Researcher: The target is a methyltransferase type 11 domain-containing protein from Lactobacillales: MEWDAKKYNTTHDFIFKYGAGLLELLPKEPKKVLDIGCGTGELTNQIAELGHEVTGIDQSINMINQAKESYPQLNVLQEDILNPSKRIGLYDSVFSNAVFHWIPDQELLLKNIAEHLKVNGQLLCEFGAVGNVQAIREAFGHELNMLGIVVEEPFCFTSVKDYRVLLLKHHFEIVEILEYDRPTPLKGGRSGLREWMEQFYAGELNELSKEEKETAFRNMERDLAPKLWKEDHWEADYRRLRIHALKK

The starting minibinder is: SDAEDLREKANELMRLAREGFARGASMAEIRRRVEALYERQLAESNEEVRRGLRSAFRDLARYLISLQI

Predicted structure:
Amino acid sequence: MEWDAKKYNTTHDFIFKYGAGLLELLPKEPKKVLDIGCGTGELTNQIAELGHEVTGIDQSINMINQAKESYPQLNVLQEDILNPSKRIGLYDSVFSNAVFHWIPDQELLLKNIAEHLKVNGQLLCEFGAVGNVQAIREAFGHELNMLGIVVEEPFCFTSVKDYRVLLLKHHFEIVEILEYDRPTPLKGGRSGLREWMEQFYAGELNELSKEEKETAFRNMERDLAPKLWKEDHWEADYRRLRIHALKK
Amino acid sequence: SDAEDLREKANELMRLAREGFARGASMAEIRRRVEALYERQLAESNEEVRRGLRSAFRDLARYLISLQI
Repeated sequence: MEWDAKKYNTTHDFIFKYGAGLLELLPKEPKKVLDIGCGTGELTNQIAELGHEVTGIDQSINMINQAKESYPQLNVLQEDILNPSKRIGLYDSVFSNAVFHWIPDQELLLKNIAEHLKVNGQLLCEFGAVGNVQAIREAFGHELNMLGIVVEEPFCFTSVKDYRVLLLKHHFEIVEILEYDRPTPLKGGRSGLREWMEQFYAGELNELSKEEKETAFRNMERDLAPKLWKEDHWEADYRRLRIHALKK
Repeated sequence: SDAEDLREKANELMRLAREGFARGASMAEIRRRVEALYERQLAESNEEVRRGLRSAFRDLARYLISLQI
């Protein structure tokens, strides 16, 4: 079927660039790499398999415990990059995927990253950009606003323009910085958007009566369908910021 | 010990989520399965372990959100 080839190429290109594309930017020869926000260790292990001396850090002891269980050979440490200990050390590359949008103090983050990089050391990261899931967020925000409820989200979604200023301020030379759309098919068929909402907005949805929630979902499905319904599934409008920079 | 019990239970939650992700389950399905295990773990645990389990569940929920955003 013609659609399978086109859909496969487009979706595969975004999925391939997500995470895997960032790994390709690591040095070709073995180097010391710091993985910030390593979670349960999957990408950290992939960095190690490329031949690098990798250290993973995460502020959650629960993530670190799972990473150690899954990958006993990895060096993973409970650390907060906003309040790092001396045991972190210096690195040739800093790698991070899907973490920086959780960190409110981006100035301190970049300062501390620079302090853990060798001169000409590499920063490679990717996280949610301005506009990330914006159609869904605006539609839901509208429904809650009609009920007098304000949505407060913990994310720092930023732009190429704004992050370039921060990187230059902290003495990074920018090799590449870009934003890109990563539209992502949701599972669950007709229920996919509702299921996504239950995952991301469980707290806000619990403030609604059953009837209020049903009305909000119906309104959102009606309003978002022209943009986000793709014949047989919903699509989340993800958007990413990718950074490759060198410490000077 | 309570610390060992907590660590084993928290790791069960994380493994269940990872297995769901690996087989392509929806995040809603992953959350439902993890919540079911979490509730059973709370029911069979003392208060010290329960406090730790609540923290582990919050960390996992944040992690699953991060994988999608």

Modeller: Every structure and outcome here comes from prediction, not measurement.

Researcher: What does I65K do in the binder's third helix?

Modeller: Predicted affinity is lower, so the starting design remains the current lead. Binder Ile65 rests against the target's Trp102, Phe155 and Phe200. The lysine candidate cannot be placed reliably, but a charge probably suits this aromatic patch poorly.

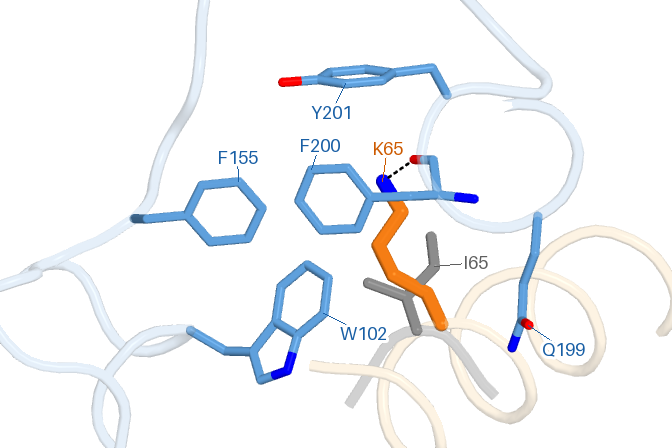
I65K beside target Trp102, Phe155 and Phe200, with the old side chain gray, the new one orange and target residues blue. Dashes in these pictures mark polar contacts in a single prediction; the text counts only contacts that most of the models share.

Researcher: And M27F, in the second helix?

Modeller: The modelled interaction gets stronger, and this becomes the current lead. Methionine lay against target Gln199, whereas phenylalanine meets target Phe14. That aromatic pairing may outweigh losses elsewhere, including binder Arg15's salt bridge to target Glu69.

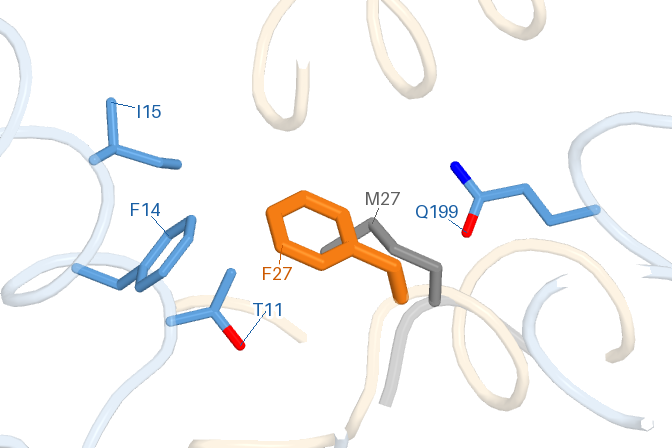
M27F with target Phe14 and Gln199.

Researcher: What about D59N, in the third helix?

Modeller: It is strongly disfavored by the calculation. Binder Asp59 hydrogen-bonds to target Ser60 and Asn62. Asparagine is similar in size, so the charge may matter to those bonds, although this candidate's placement is uncertain.

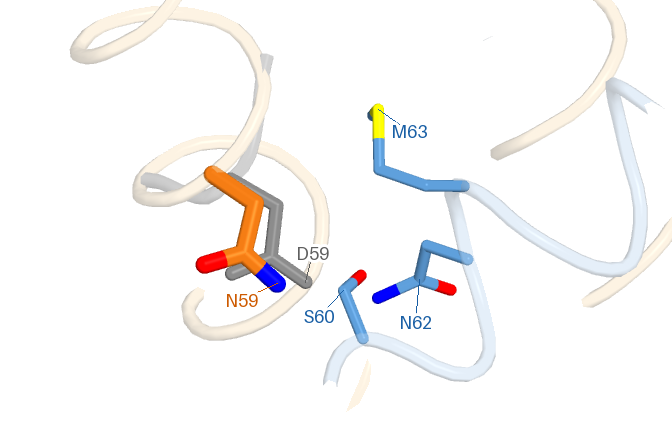
D59N, overlaid on the earlier design's pose, with target Ser60 and Asn62.

Researcher: How does R18K+I69L fare, in the first helix and at the C-terminus?

Modeller: Predicted affinity is much higher, and both replacements are kept. Binder Lys18 hydrogen-bonds to target Ser70, which arginine only grazed. Binder Leu69 retains the target's His101, Phe155, Phe200 and Tyr238 as neighbours, keeps the backbone bond to Arg240 and adds Phe157. Elsewhere, binder Phe27 and Arg31 reach target Gln199, and binder Gln68 bonds to target Trp196. Leucine may fit the aromatic pocket better, but neither replacement can be credited alone.

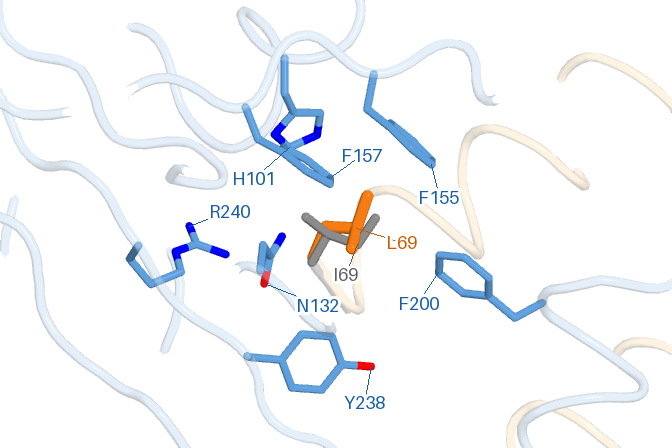
I69L among target His101, Phe155, Phe157, Phe200 and Tyr238.

Researcher: What happens with E29R, in the second helix?

Modeller: The modelled interaction gets much weaker. Binder Glu29 has no persistent target partner, and the candidate has no dependable binding arrangement, so contacts do not explain the cost of this charge reversal.

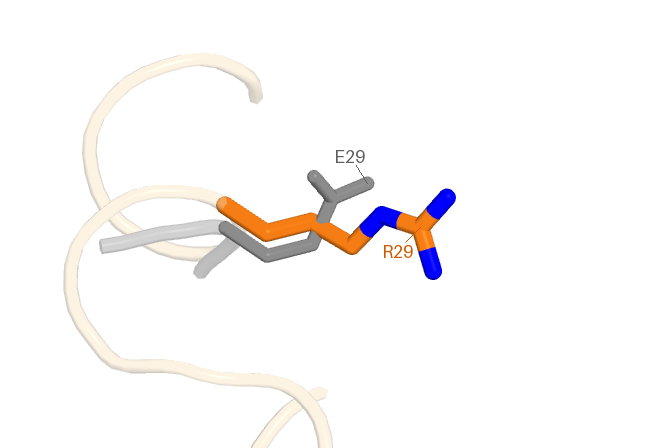
E29R, with no target residue close enough to draw.

Researcher: And N11H+I65L, in the first and third helices?

Modeller: The calculation strongly disfavors the pair. Binder Asn11 hydrogen-bonds to target Gln66 and touches Glu69, while histidine holds neither. Binder Leu65 keeps target Trp102 and Phe200 but loses Phe155. Either replacement could be responsible.

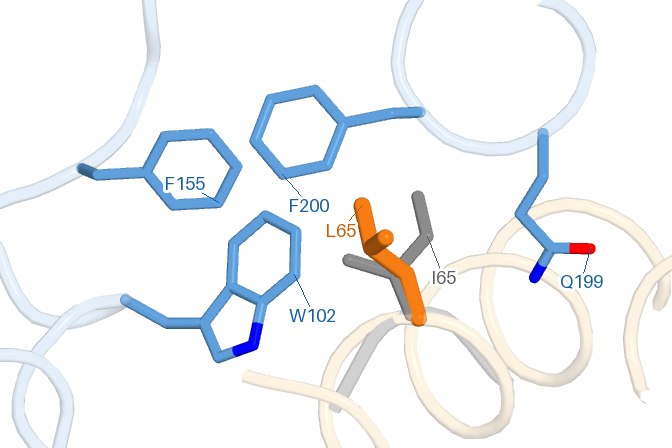
I65L with target Trp102, Phe155 and Phe200.

Researcher: What does R62F do in the third helix?

Modeller: Predicted affinity is much lower. Both side chains lie against target Trp102, so that contact does not explain it. Binder Gln68 loses its bond to target Trp196, and binder Leu69 leaves target Phe157, which may contribute.

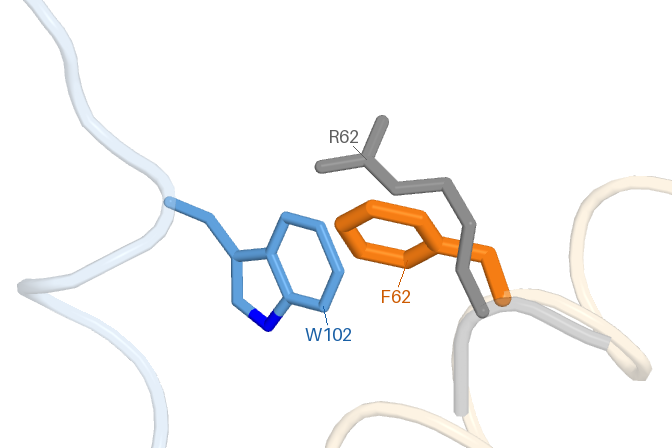
R62F beside target Trp102.

Researcher: And R62Y?

Modeller: This too makes the modelled interaction much weaker, with no trustworthy placement. Both rings fare poorly, suggesting that arginine's charge or flexibility is useful beside target Trp102, perhaps through attraction between a cation and an aromatic face.

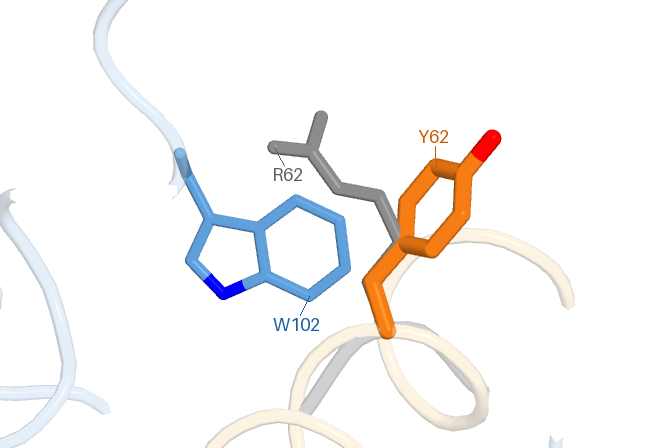
R62Y beside target Trp102.

Researcher: What about S26F+R31V, in the second helix and the loop before it?

Modeller: The pair is heavily disfavored by the calculation. In the current lead, binder Ser26 touches target Lys187 and binder Arg31 touches target Gln199. Hydrophobic replacements may suit these polar neighbours badly, but their contacts are uncertain and their effects cannot be separated here.

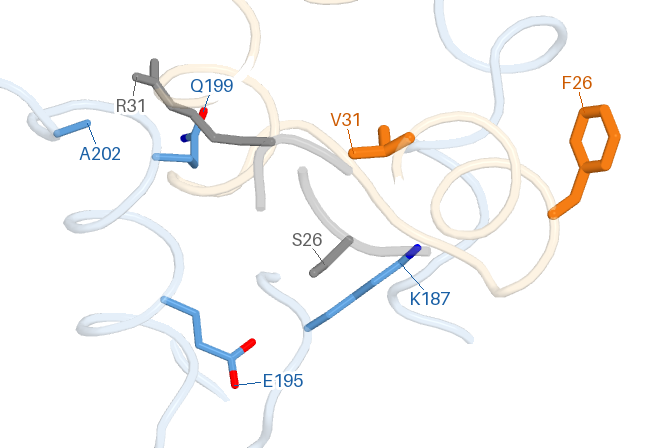
S26F+R31V, overlaid on the earlier design's pose, with target Lys187 and Gln199.

Researcher: How does Y63L+L69I do, in the third helix and at the C-terminus?

Modeller: Predicted affinity is far lower, and the binder's position is unclear. Binder Tyr63 sits against target Gly39, Thr40 and Met63, hydrogen-bonding to Thr40 and Glu42. Leucine lacks both its ring and its hydroxyl. Restoring isoleucine at the terminus may also cost something.

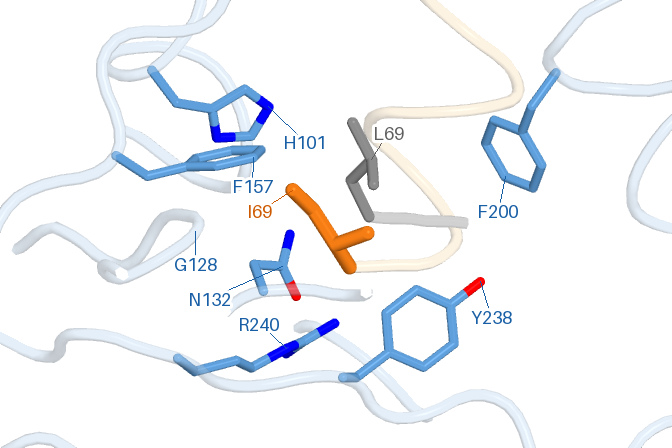
L69I among target His101, Phe157, Phe200 and Tyr238.

Researcher: And R31V alone?

Modeller: The modelled interaction becomes much weaker. Valine still touches target Gln199, but binder Gly24 and Ser26 lose target Lys187, and binder Phe27 loses target Phe14. Valine is a poor helix former and may unsettle this stretch.

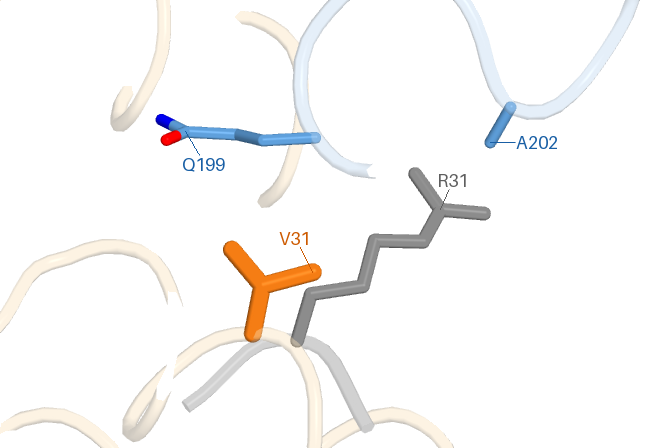
R31V with target Gln199 and Ala202.

Researcher: What does Y63W do?

Modeller: It is favored by the calculation and joins the current lead. Tryptophan stays against target Thr40 and Met63 without tyrosine's hydrogen bonds. A broad ring may matter more here than those bonds, though no new contact accounts for the gain.

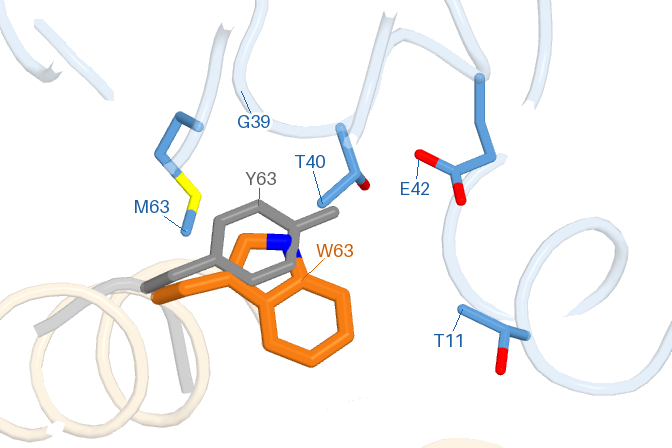
Y63W with target Thr40, Glu42 and Met63.

Researcher: How does I65K fare in this background?

Modeller: Predicted affinity is much lower. Binder Ile65 here touches target Trp102 and Phe200. The lysine candidate again has no reliable placement, consistent with a preference for a nonpolar side chain.

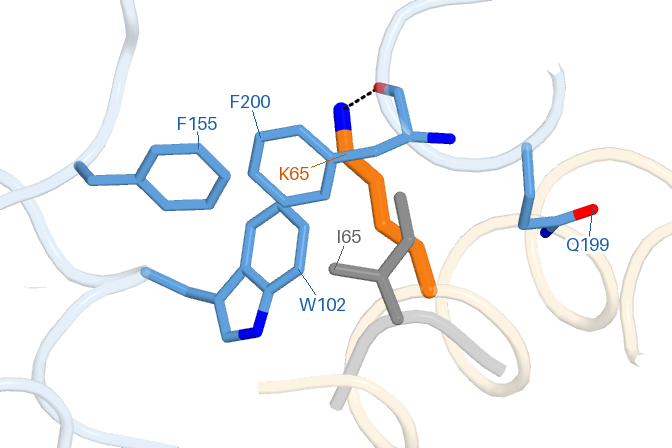
I65K near target Trp102 and Phe200.

Researcher: And F21L, in the first helix?

Modeller: The modelled interaction gets stronger, so leucine is carried forward. Phenylalanine only brushed target Thr10 and Thr11, whereas leucine settles against target Phe14, and binder Lys18 gains contact with target Thr40. The smaller side chain may let the helix seat better.

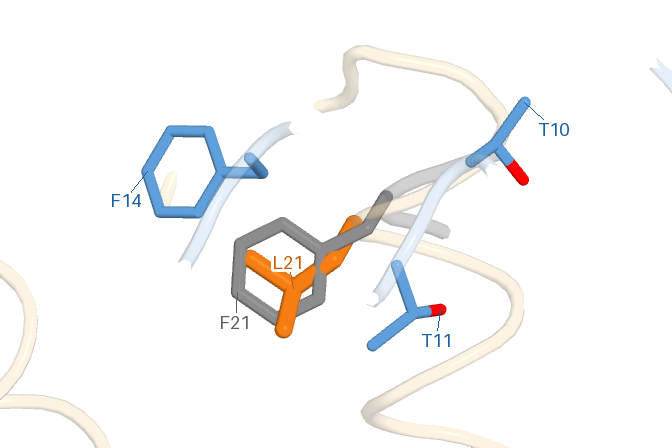
F21L with target Thr10, Thr11 and Phe14.

Researcher: What about L60Y, in the third helix?

Modeller: The calculation disfavors it by a wide margin. Binder Leu60 skims target Met63, and tyrosine finds no lasting partner. Binder Ser26 loses target Lys187 and binder Ser55 loses its backbone bond to target Asn62, while other contacts form. The extra bulk may disturb the binder's own packing.

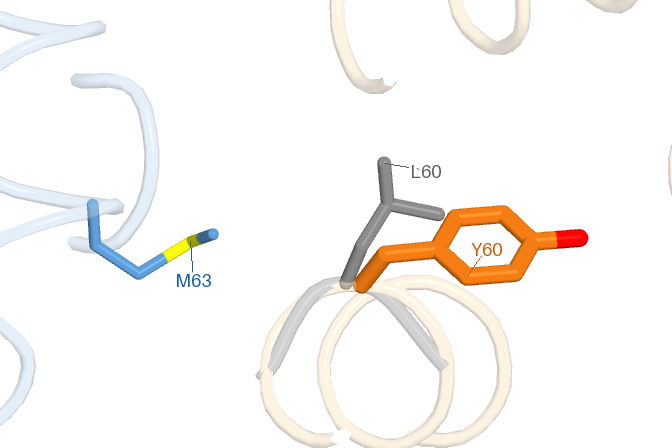
L60Y beside target Met63.

Researcher: What does I65K do with binder Leu21 in place?

Modeller: Predicted affinity is again far lower. This time lysine lies along target Trp102 and Phe200 and hydrogen-bonds to the Phe200 backbone, but misses Phe155. Binder Leu69 also loses target Tyr238. The new bond probably cannot repay the cost of moving a charge out of water.

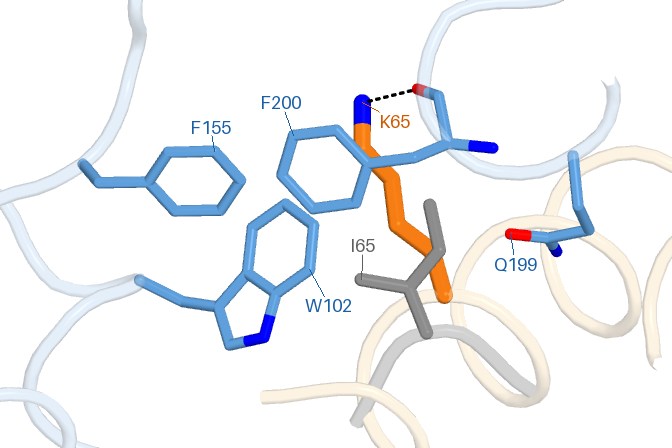
I65K with target Trp102, Phe155, Gln199 and Phe200.

Researcher: And E8R+A28G, in the first and second helices?

Modeller: Together they make the modelled interaction much weaker. Binder position 8 has no stable target contact either way. Binder Ala28 rests on target Glu195, which glycine hardly reaches. The binder shifts, and its Lys18 and Leu21 lose target Thr40 and Phe14, respectively. Glycine may loosen the helix, but the charge reversal could also matter.

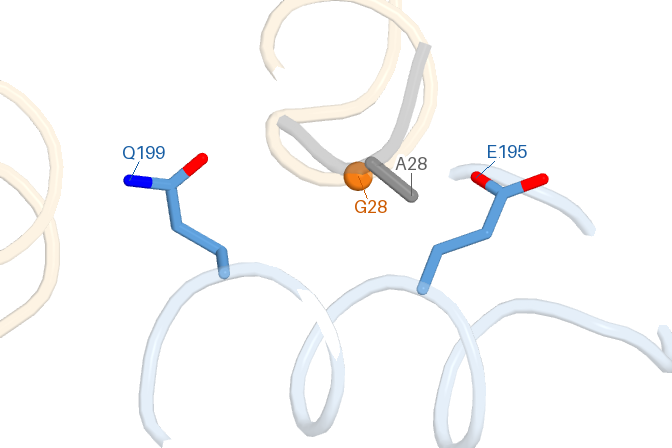
A28G with target Glu195 and Gln199.

Researcher: Which design comes out best overall?

Modeller: The one carrying R18K+F21L+M27F+Y63W+I69L, with much higher predicted affinity than the start: SDAEDLREKANELMRLAKEGLARGASFAEIRRRVEALYERQLAESNEEVRRGLRSAFRDLARWLISLQL

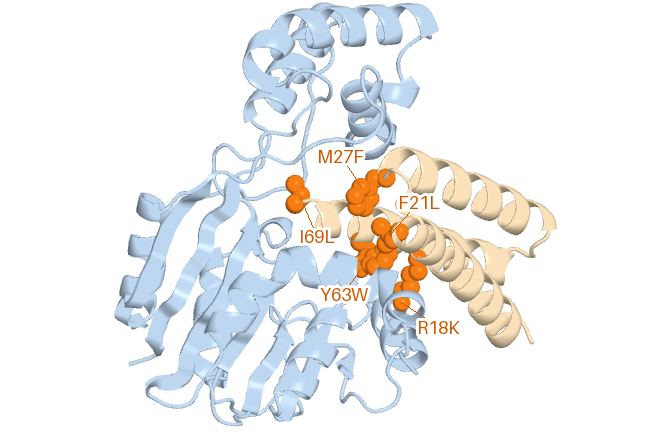
The final complex, with the target pale blue, the binder pale orange and side chains that differ from the start as orange spheres.

Researcher: What does this target want from a binder?

Modeller: The predictions favor aliphatic side chains against its aromatic cluster: binder Ile65 on target Trp102, Phe155 and Phe200, and binder Leu69 reaching target Phe157 and Tyr238. They also favor binder Leu21 and Phe27 around target Phe14, and a broad ring, binder Trp63, over target Thr40 and Met63.

Around these, the preferred design places binder Asp59 by target Ser60 and Asn62, binder Arg62 by target Trp102, and binder Arg31 by target Gln199. Its Lys18 links target Glu42 and Ser70, although Lys18 and Leu69 are favored only as a pair.

The calculation argues against lysine at binder position 65, neutralizing 59, phenylalanine or tyrosine at 62, and valine at 31. It also disfavors E29R and L60Y, so positions with little target contact are not necessarily free to change.